Sequence edits to an antibody Fv against a BglB-family transcriptional antiterminator

The target is a BglB-family transcriptional antiterminator from Gammaproteobacteria, and the sequence used may be one domain of it.

Target sequence: MPTHFRVVDKPMDQQTLFAELCQQLLEEGFVDAEFHASVVEREAIVSTMLGDGIALPHSLGLLAKKTVVYTVIAPQGIAWGDETAHLIFLLAISKREYEEAMAIYDIFVTFLRERAMSRLAATRSFDEFKTVAMECVSRF

Starting antibody, heavy and light variable domains, each numbered sequentially along its own chain: VH: QVQLVQSGAEVKKPGASVKVSCKASGYTLDVFFYSWVRQAPGQGLEWMGWILGHNGYDNYAQKLQGRVTMTTDTSTSTAYMELRSLRSDDTAVYYCARSGFLDLFELHLWGRGTLVTVSS VL: DIQMTQSPSSVSASVGDRVTITCRASQGISYGVAWYQQKPGKAPKLLIYAGDVLKSGVPSRFSGSGSGTDFTLTISSLQPEDFATYYCQQSVGGNITFGGGTKVEIK

Co-folded model of the target and the binder:
């Protein structure tokens, strides 16, 4: 979704990123007010960094009203615990859609196996990102 | 279908250590939390700790801190739980259990359990 | 750690009965609880997560409800295969606590 895609080509920290993305999702009706704090709480338990500069921030308890994935490309990187994230997927998963949303897992497996992080992180528009992402998925 | 296959039953003496294995079949991106849960005969479930499969970050129950070590081997998709300085009240069935994707500590998949008997 | 007080510890019931099992947390639980079924000699099996979501393959006669500190598992019409022990679970702060269990027995 192009409205849930952002390139952050400036210094930014994780706190500001979470605040901005969660506020947008709240205003759009994807989440309720407690979602932002829940994302912060989840990240504090153990980092959602997967490796290769990919992070999957999400809430505890599957708190979304509707499922959405917010994609962020950070060319300069965003500090993420002891590592740096360049490709961030904020996952707002509705508990009512959880079983259907498991397809997201397969997509992330594909990105890691195809070593797609650098290619995806190099994109600067939704159309470019979509093209690279679809190429990676189609190999599977 | 993904399964958790645990190592076989063990008999140990007090003061010894035991290491139980739990092999996850089928999947390569290990973003799951692996919990170890034990159950003494006739008793309820007791959580021992979890380990995050891909990076080895662990969290142990306070009661067991200092006696338990959990590890993973990503090349073989195997989680391990080692319990040291065994006592007779450590006799239990030891389960490994795995979370779902993004559904954090709910235990969606369970191994069949490993009986550990501690007797003199 | 949060304590989970589960009641009753056992219940005798007949096929077709409505069975209600409760869990009370020592402090509030924002994200709901999970419920497990365990038959003798078997590993526990997840029935309900996030307070009220049935795991795929679990019959609709099972339901979860509650919020805050009080949570309920209901079996609307008990079947022969439902005689088992049931556990609730919370995981606030990344630490897991189970209730003491409720054994559902044939009357």

Structures and outcomes alike are computed, not measured: every effect reported here rests on how a structure prediction model rates the interface.

The first trial takes the starting design as the working design and combines heavy p.Phe33Ile/light p.Tyr31Asn. Heavy Phe33, in CDR-H1, lies against target Val46. Light Tyr31, in CDR-L1, hydrogen-bonds to target Ser38 and Glu41 and covers Leu60, Gly61 and Leu63. The pair is disfavored by the calculation, and the working design stays as it is. Heavy Ile33 has no lasting contact with the target, while light Asn31 only grazes Leu62, Leu63 and Lys95. Two aromatic rings give way to smaller side chains, and the lost contact area probably matters, though the trial cannot say which loss weighs more.

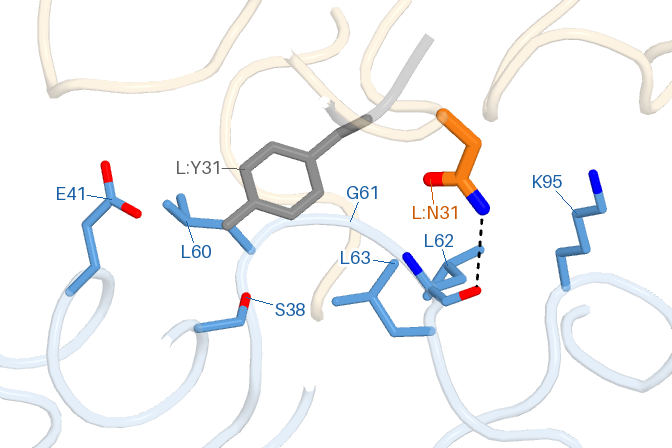
Light p.Tyr31Asn, with the old side chain in gray, the new one in orange and target residues Ser38, Glu41, Leu60, Gly61, Leu62, Leu63 and Lys95 in blue. Dashes in these pictures mark polar contacts in a single prediction; the text follows the consensus of the predictions, so the two can differ.

The second trial joins heavy p.Leu52Phe/p.Tyr57Gln/p.Leu104Met. Leu52 and Tyr57, both in CDR-H2, rest on target Val46, and Leu104, in CDR-H3, rests on Leu60. Predicted affinity increases, and all three edits enter the working design. Phe52 reaches Leu50 as well as Val46. Gln57 keeps Val46 and adds a side-chain hydrogen bond to the backbone of Ile45. Met104 now meets Arg42 and Ile45. Elsewhere, heavy Phe101 gains contact with His58, including a hydrogen bond from its own backbone. The larger nonpolar surface of Phe52 and the polar group of Gln57 plausibly both help, but the edits are not separated.

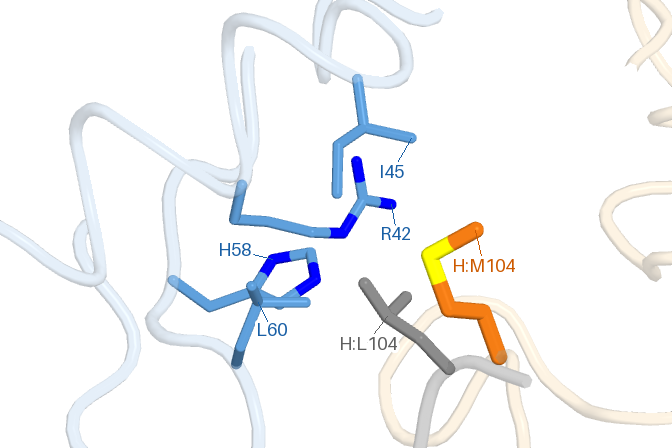
Heavy p.Leu104Met, with target residues Arg42, Ile45, His58 and Leu60.

The third trial tests heavy p.Leu29Arg/p.Phe52Thr. In the working design Leu29, in CDR-H1, touches target Val109 and Leu112, and Phe52 covers Val46 and Leu50. By the model, this version is less likely to bind, so neither edit is kept. Arg29 forms a salt bridge with Asp106 and also meets Met102 and Tyr105. Thr52, however, only brushes Val46, and the side-chain hydrogen bonds of heavy His54 and Gln57 to the backbones of Leu50 and Ile45 disappear, as does that of heavy His108 to Tyr98. The new charge pair apparently does not repay these losses.

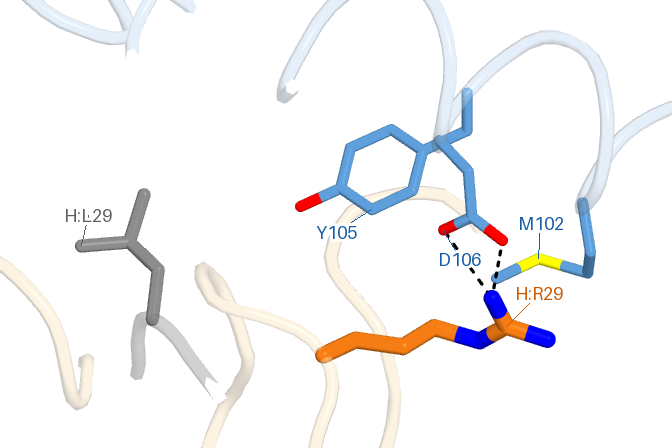
Heavy p.Leu29Arg, with the old binder laid onto the new pose and target residues Met102, Tyr105 and Asp106.

The fourth trial brings together heavy p.Leu29Val/p.Gln57Ser/light p.Gly94Leu. Leu29 touches Val109 and Leu112, Gln57 bonds to the backbone of Ile45 and lies on Val46, and light Gly94, in CDR-L3, makes only slight contact with Ile45. The calculation disfavors the combination, and the working design is unchanged. Val29 loses its target contacts. Ser57 still touches Val46 but without the hydrogen bond, while light Leu94 settles against Ile45. Heavy Phe101 also shifts, giving up Thr48, Leu50 and its backbone bond to Arg42 for contact with Leu91 and a backbone bond to Tyr98. The shorter side chains at 29 and 57 may explain part of the drop.

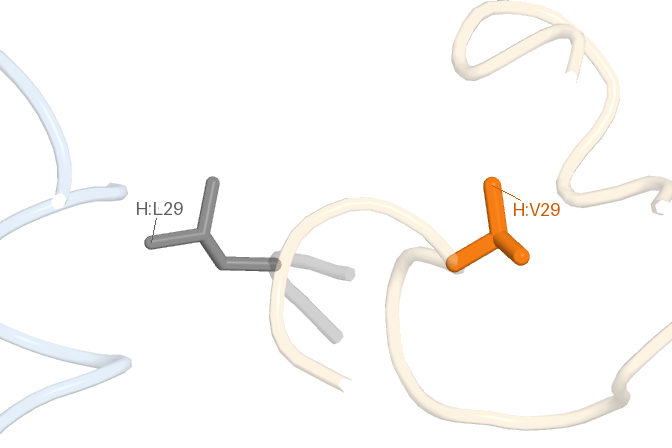
Heavy p.Leu29Val, with the old binder laid onto the new pose and no target residue close enough to be drawn.

The fifth trial consists of heavy p.Leu102His/light p.Tyr49Ile/p.Val53Ala. Heavy Leu102, in CDR-H3, sits among target His58, Leu91, Met102 and Tyr105. Light Tyr49, a framework residue, lies on Tyr98, and light Val53, in CDR-L2, on Lys95. Predicted affinity decreases, and the edits are dropped. His102 touches only His58 and Ile93, Ile49 meets Leu62 and Tyr98, and Ala53 merely skims Leu62. Heavy Trp50 loses Ile45, and Gln57 loses its hydrogen bond. A more polar side chain at heavy 102 probably suits these largely nonpolar neighbors less well, although the light-chain edits may contribute.

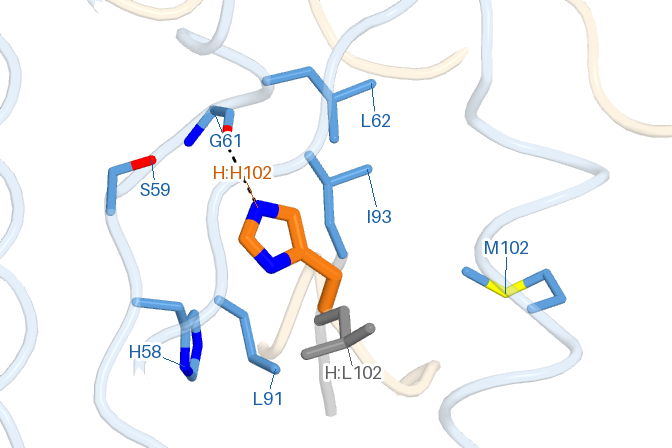
Heavy p.Leu102His, with target residues His58, Ser59, Gly61, Leu62, Leu91, Ile93 and Met102.

In the sixth trial the edits are heavy p.Phe101Tyr/light p.Tyr31Ser. Heavy Phe101, in CDR-H3, touches Thr48, Leu50, Leu56, His58 and Tyr105, and its backbone bonds to Arg42 and His58. Light Tyr31 covers Leu60, Gly61 and Leu63. This design is less likely to bind, by the model, and the working design stands. Tyr101 retains only Tyr105, and light Ser31 has just marginal contact with its former neighbors. The added hydroxyl at 101 may fit poorly beside the leucines, and serine offers far less surface than tyrosine.

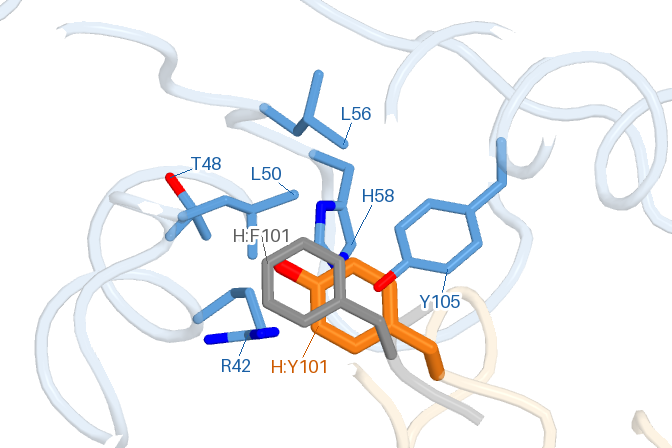
Heavy p.Phe101Tyr, with target residues Arg42, Thr48, Leu50, Leu56, His58 and Tyr105.

The seventh trial combines heavy p.Leu29Asp/p.Val31Phe/light p.Tyr31Asp. Heavy Leu29 touches Val109 and Leu112, heavy Val31, also in CDR-H1, touches Leu50 and Tyr105, and light Tyr31 still covers Leu60, Gly61 and Leu63. The calculation favors the set, and all three edits join the working design. Heavy Asp29 has only slight contact with Tyr105 and Val109. Heavy Phe31 meets Leu50 and Leu112, and light Asp31 forms a salt bridge with Lys95. Opposite charges on the light side and a larger nonpolar side chain at heavy 31 are the likelier sources of the gain, but no edit is isolated.

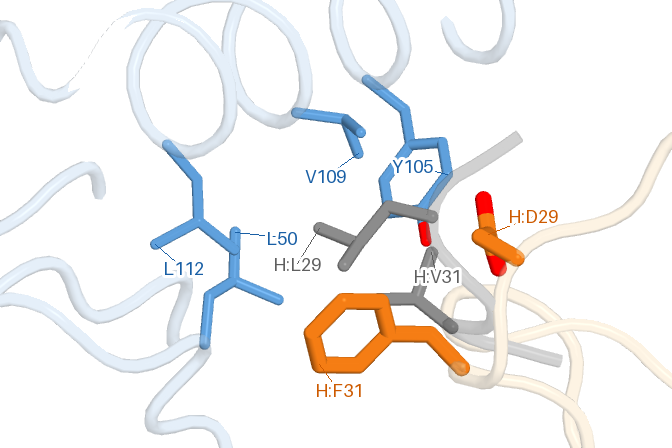
Heavy p.Val31Phe and p.Leu29Asp, with target residues Leu50, Tyr105, Val109 and Leu112.

The eighth trial carries heavy p.Phe31Asn/p.Gln57Ile/p.Leu102Phe. Phe31 rests on Leu50 and Leu112, Gln57 bonds to the backbone of Ile45 and covers Val46, and Leu102 touches His58, Leu91, Ile93, Met102 and Tyr105. Predicted affinity falls, and none of the edits is retained. Asn31 loses Leu112. Ile57 keeps Val46 but cannot make the side-chain hydrogen bond. Phe102 keeps every neighbor and adds Ala101, so its contacts show no penalty of their own. The losses at 31 and 57 offer a more plausible explanation.

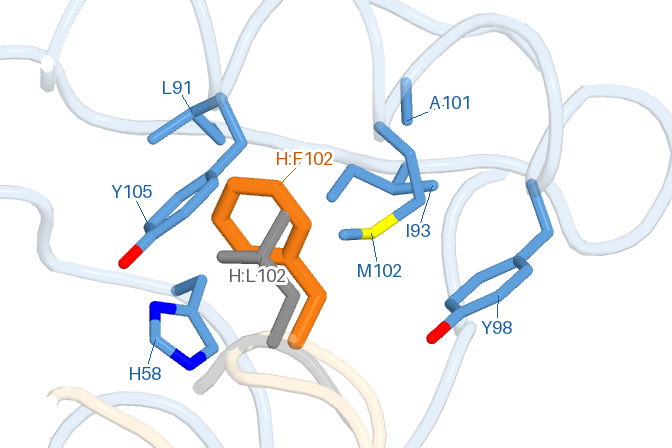
Heavy p.Leu102Phe, with target residues His58, Leu91, Ile93, Tyr98, Ala101, Met102 and Tyr105.

The ninth trial pairs heavy p.Asp29Gly/p.Leu102Ser. Asp29 barely meets Tyr105 and Val109, whereas Leu102 has the same five neighbors as before. The calculation strongly disfavors the pair, and the working design remains in place. Gly29 makes no steady contact. Ser102 touches only His58, to which its backbone also bonds. Since Asp29 has little contact to lose, the replacement of leucine by a small polar residue is the likelier cause, though not a proven one.

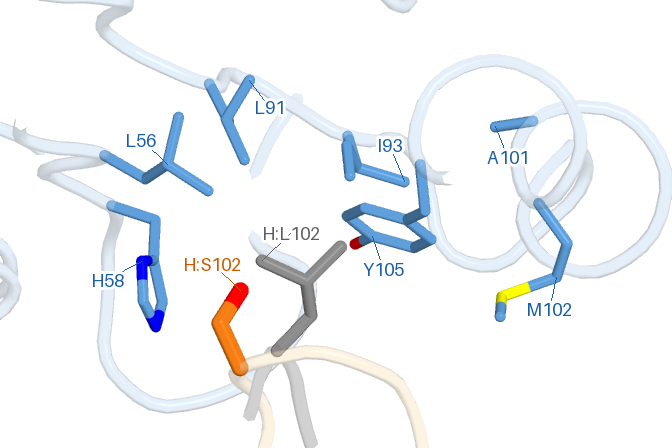
Heavy p.Leu102Ser, with target residues Leu56, His58, Leu91, Ile93, Ala101, Met102 and Tyr105.

The tenth trial introduces heavy p.Gln57Phe/p.Leu102Asn/light p.Asp52Asn. Gln57 and Leu102 keep the contacts just described, and light Asp52, in CDR-L2, forms salt bridges with Lys95 and Arg96. A large decrease in predicted affinity follows, and the edits are rejected. Phe57 still covers Val46 but loses the hydrogen bond. Asn102 touches Tyr105 and bonds to His58 through its backbone. Light Asn52 hydrogen-bonds to Lys95 but carries no charge to pair with it or with Arg96. The whole predicted pose also shifts, so the drop cannot be assigned to one position.

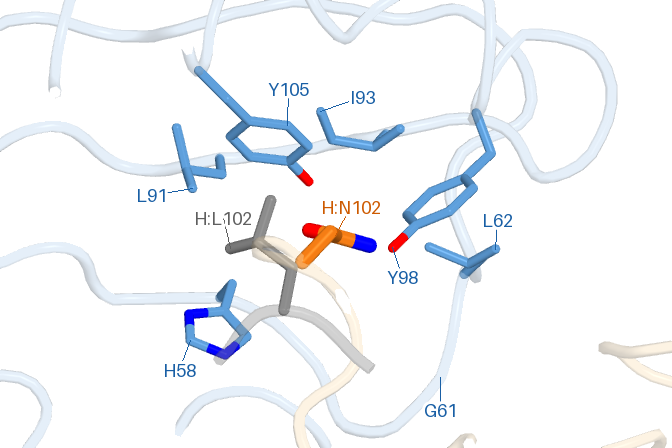
Heavy p.Leu102Asn, with target residues His58, Gly61, Leu62, Leu91, Ile93, Tyr98 and Tyr105.

The eleventh trial makes the edits heavy p.Gly100Ser/light p.Gly94Asp. Heavy Gly100, in CDR-H3, has no steady target contact, and light Gly94 only grazes Ile45. The model rates this version as more likely to bind, and both edits are carried forward. Ser100 hydrogen-bonds to Tyr98 and touches Met102, while light Asp94 rests on Ile45. Heavy Asp29 now hydrogen-bonds to Tyr105, despite lying near the like charge of Asp106. The polar group gained at heavy 100 is a reasonable explanation, with the share of light Asp94 unknown.

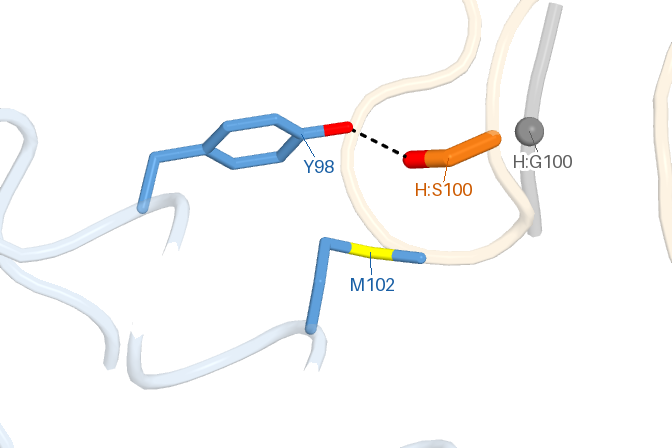
Heavy p.Gly100Ser, with target residues Tyr98 and Met102.

The twelfth trial applies heavy p.Asp29Phe/light p.Tyr49Arg/p.Ala50Trp. Heavy Asp29 bonds to Tyr105 and touches Val109, light Tyr49 covers Leu62 and Tyr98, and light Ala50, in CDR-L2, touches Lys95 and bonds to it through its backbone. The combination is disfavored by the calculation, leaving the working design as it was. Phe29 has no steady contact, and Arg49 keeps Tyr98 but not Leu62. Trp50 preserves the Lys95 contacts and adds Gly61 and Leu62. Its extra surface evidently does not offset the losses, which include the hydrogen bond of heavy Ser100.

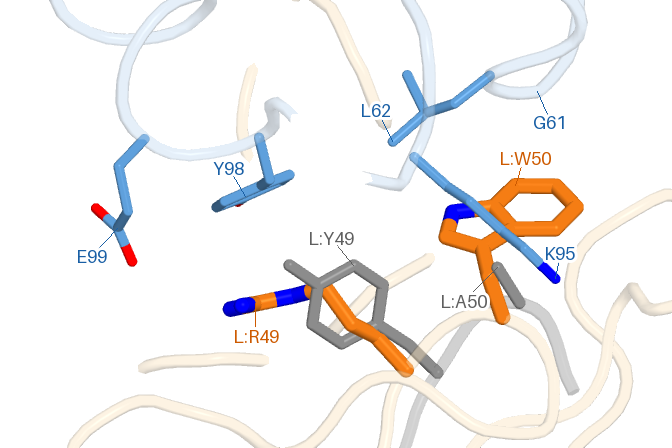
Light p.Ala50Trp and p.Tyr49Arg, with target residues Gly61, Leu62, Lys95, Tyr98 and Glu99.

The thirteenth trial merges heavy p.Phe101Leu/p.Leu102Ala/light p.Tyr49Arg. Phe101 has its full set of neighbors, Leu102 touches His58, Ile93, Ala101, Met102 and Tyr105, and light Tyr49 covers Leu62 and Tyr98. Predicted affinity decreases sharply, and nothing is carried forward. Leu101 keeps its backbone bonds but touches only Tyr105, as does Ala102. Light Arg49 again loses Leu62. Smaller side chains at adjacent CDR-H3 positions probably leave much nonpolar surface uncovered.

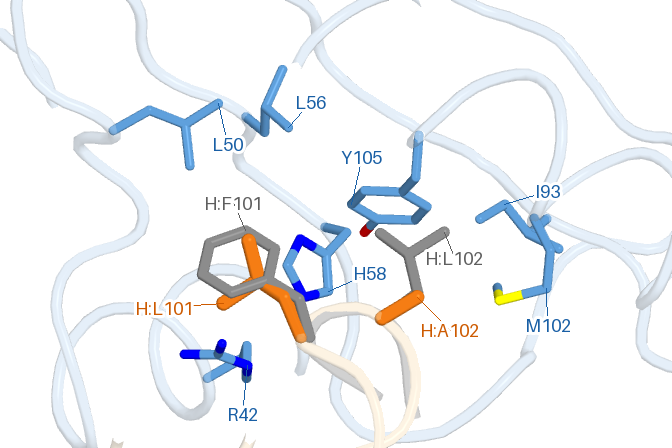
Heavy p.Phe101Leu and p.Leu102Ala, with target residues Arg42, Leu50, Leu56, His58, Ile93, Met102 and Tyr105.

The fourteenth trial involves heavy p.Phe52Thr/light p.Tyr49Asp/p.Val53Glu. Heavy Phe52 lies on Val46, light Tyr49 on Leu62 and Tyr98, and light Val53 on Lys95. The model finds the result less likely to bind, and the working design persists. Thr52 still touches Val46, but light Asp49 only skims Leu62. Glu53 reaches Lys95 and Arg96, yet light Asp31 loses its salt bridge with Lys95. The smaller, charged residue at light 49 is a poor substitute for an aromatic one, which may account for part of the decrease.

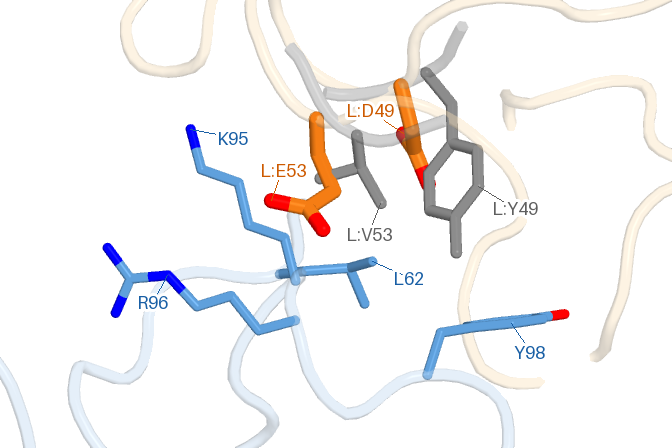
Light p.Val53Glu and p.Tyr49Asp, with target residues Leu62, Lys95, Arg96 and Tyr98.

The fifteenth trial unites heavy p.Asp29Tyr/p.Phe101Leu/light p.Tyr49Asn. The three original residues have the contacts already given for the working design. The calculation disfavors the change by a wide margin, and the edits are discarded. Heavy Tyr29 and light Asn49 make no steady contact. Leu101 keeps its backbone bonds but touches only Leu50 and Tyr105, and heavy Ser100 loses both Tyr98 and Met102. Reduced side-chain contact at several positions at once is the likely reason.

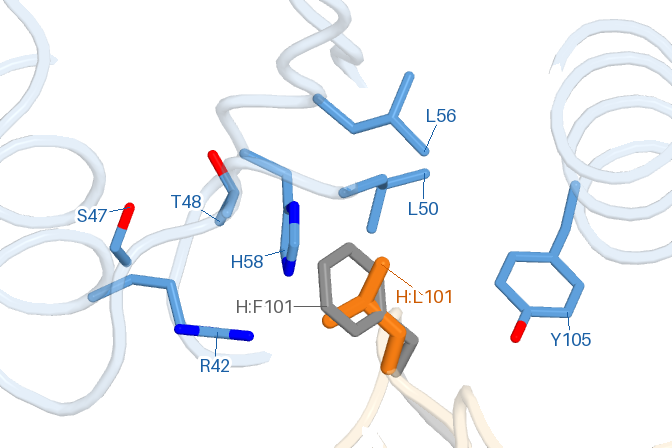
Heavy p.Phe101Leu, with target residues Arg42, Ser47, Thr48, Leu50, Leu56, His58 and Tyr105.

The best design overall is therefore the one reached in the eleventh trial, and the calculation favors it strongly over the starting antibody.

Final antibody, heavy and light variable domains: VH: QVQLVQSGAEVKKPGASVKVSCKASGYTDDFFFYSWVRQAPGQGLEWMGWIFGHNGQDNYAQKLQGRVTMTTDTSTSTAYMELRSLRSDDTAVYYCARSSFLDMFELHLWGRGTLVTVSS VL: DIQMTQSPSSVSASVGDRVTITCRASQGISDGVAWYQQKPGKAPKLLIYAGDVLKSGVPSRFSGSGSGTDFTLTISSLQPEDFATYYCQQSVGDNITFGGGTKVEIK

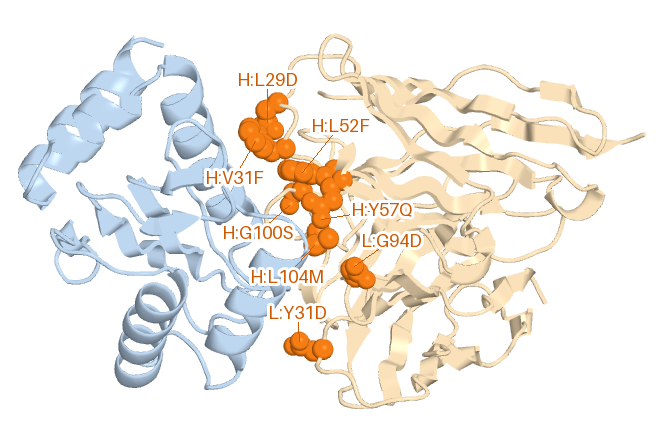
The whole final complex, with the target in pale blue, the binder in pale orange and the side chains that differ from the start as orange spheres.

Every trial combines edits, so these lessons describe what the predictions favor, not the proven effect of single residues. The center of the interface is heavy CDR-H3. Position 101 favors phenylalanine, and versions with tyrosine or leucine all fare worse. Position 102 favors leucine: histidine, phenylalanine, serine, asparagine and alanine all appear in losing combinations, and the last three in large drops. Around these two, the target offers a mostly nonpolar surface that small or polar side chains cover poorly.

In the other heavy loops, phenylalanine at 31 and 52 suits Leu50, Leu112 and Val46, and glutamine at 57 adds a hydrogen bond that serine, isoleucine and phenylalanine do not keep. Serine at 100 and methionine at 104 each arrive in a favored combination. Position 29 is harder to read: aspartate is retained, but its contacts only partly explain why.

The light chain faces Lys95 and Arg96, where acidic residues at 31 and 52 are well matched. An added acid is not enough by itself, as glutamate at 53 shows. Tyrosine at 49 is best left alone, since isoleucine, arginine, aspartate and asparagine all occur in weaker predicted designs. What to avoid, then, is trimming the nonpolar CDR-H3 core, removing the light-chain negative charge, or trading several established contacts for one new one.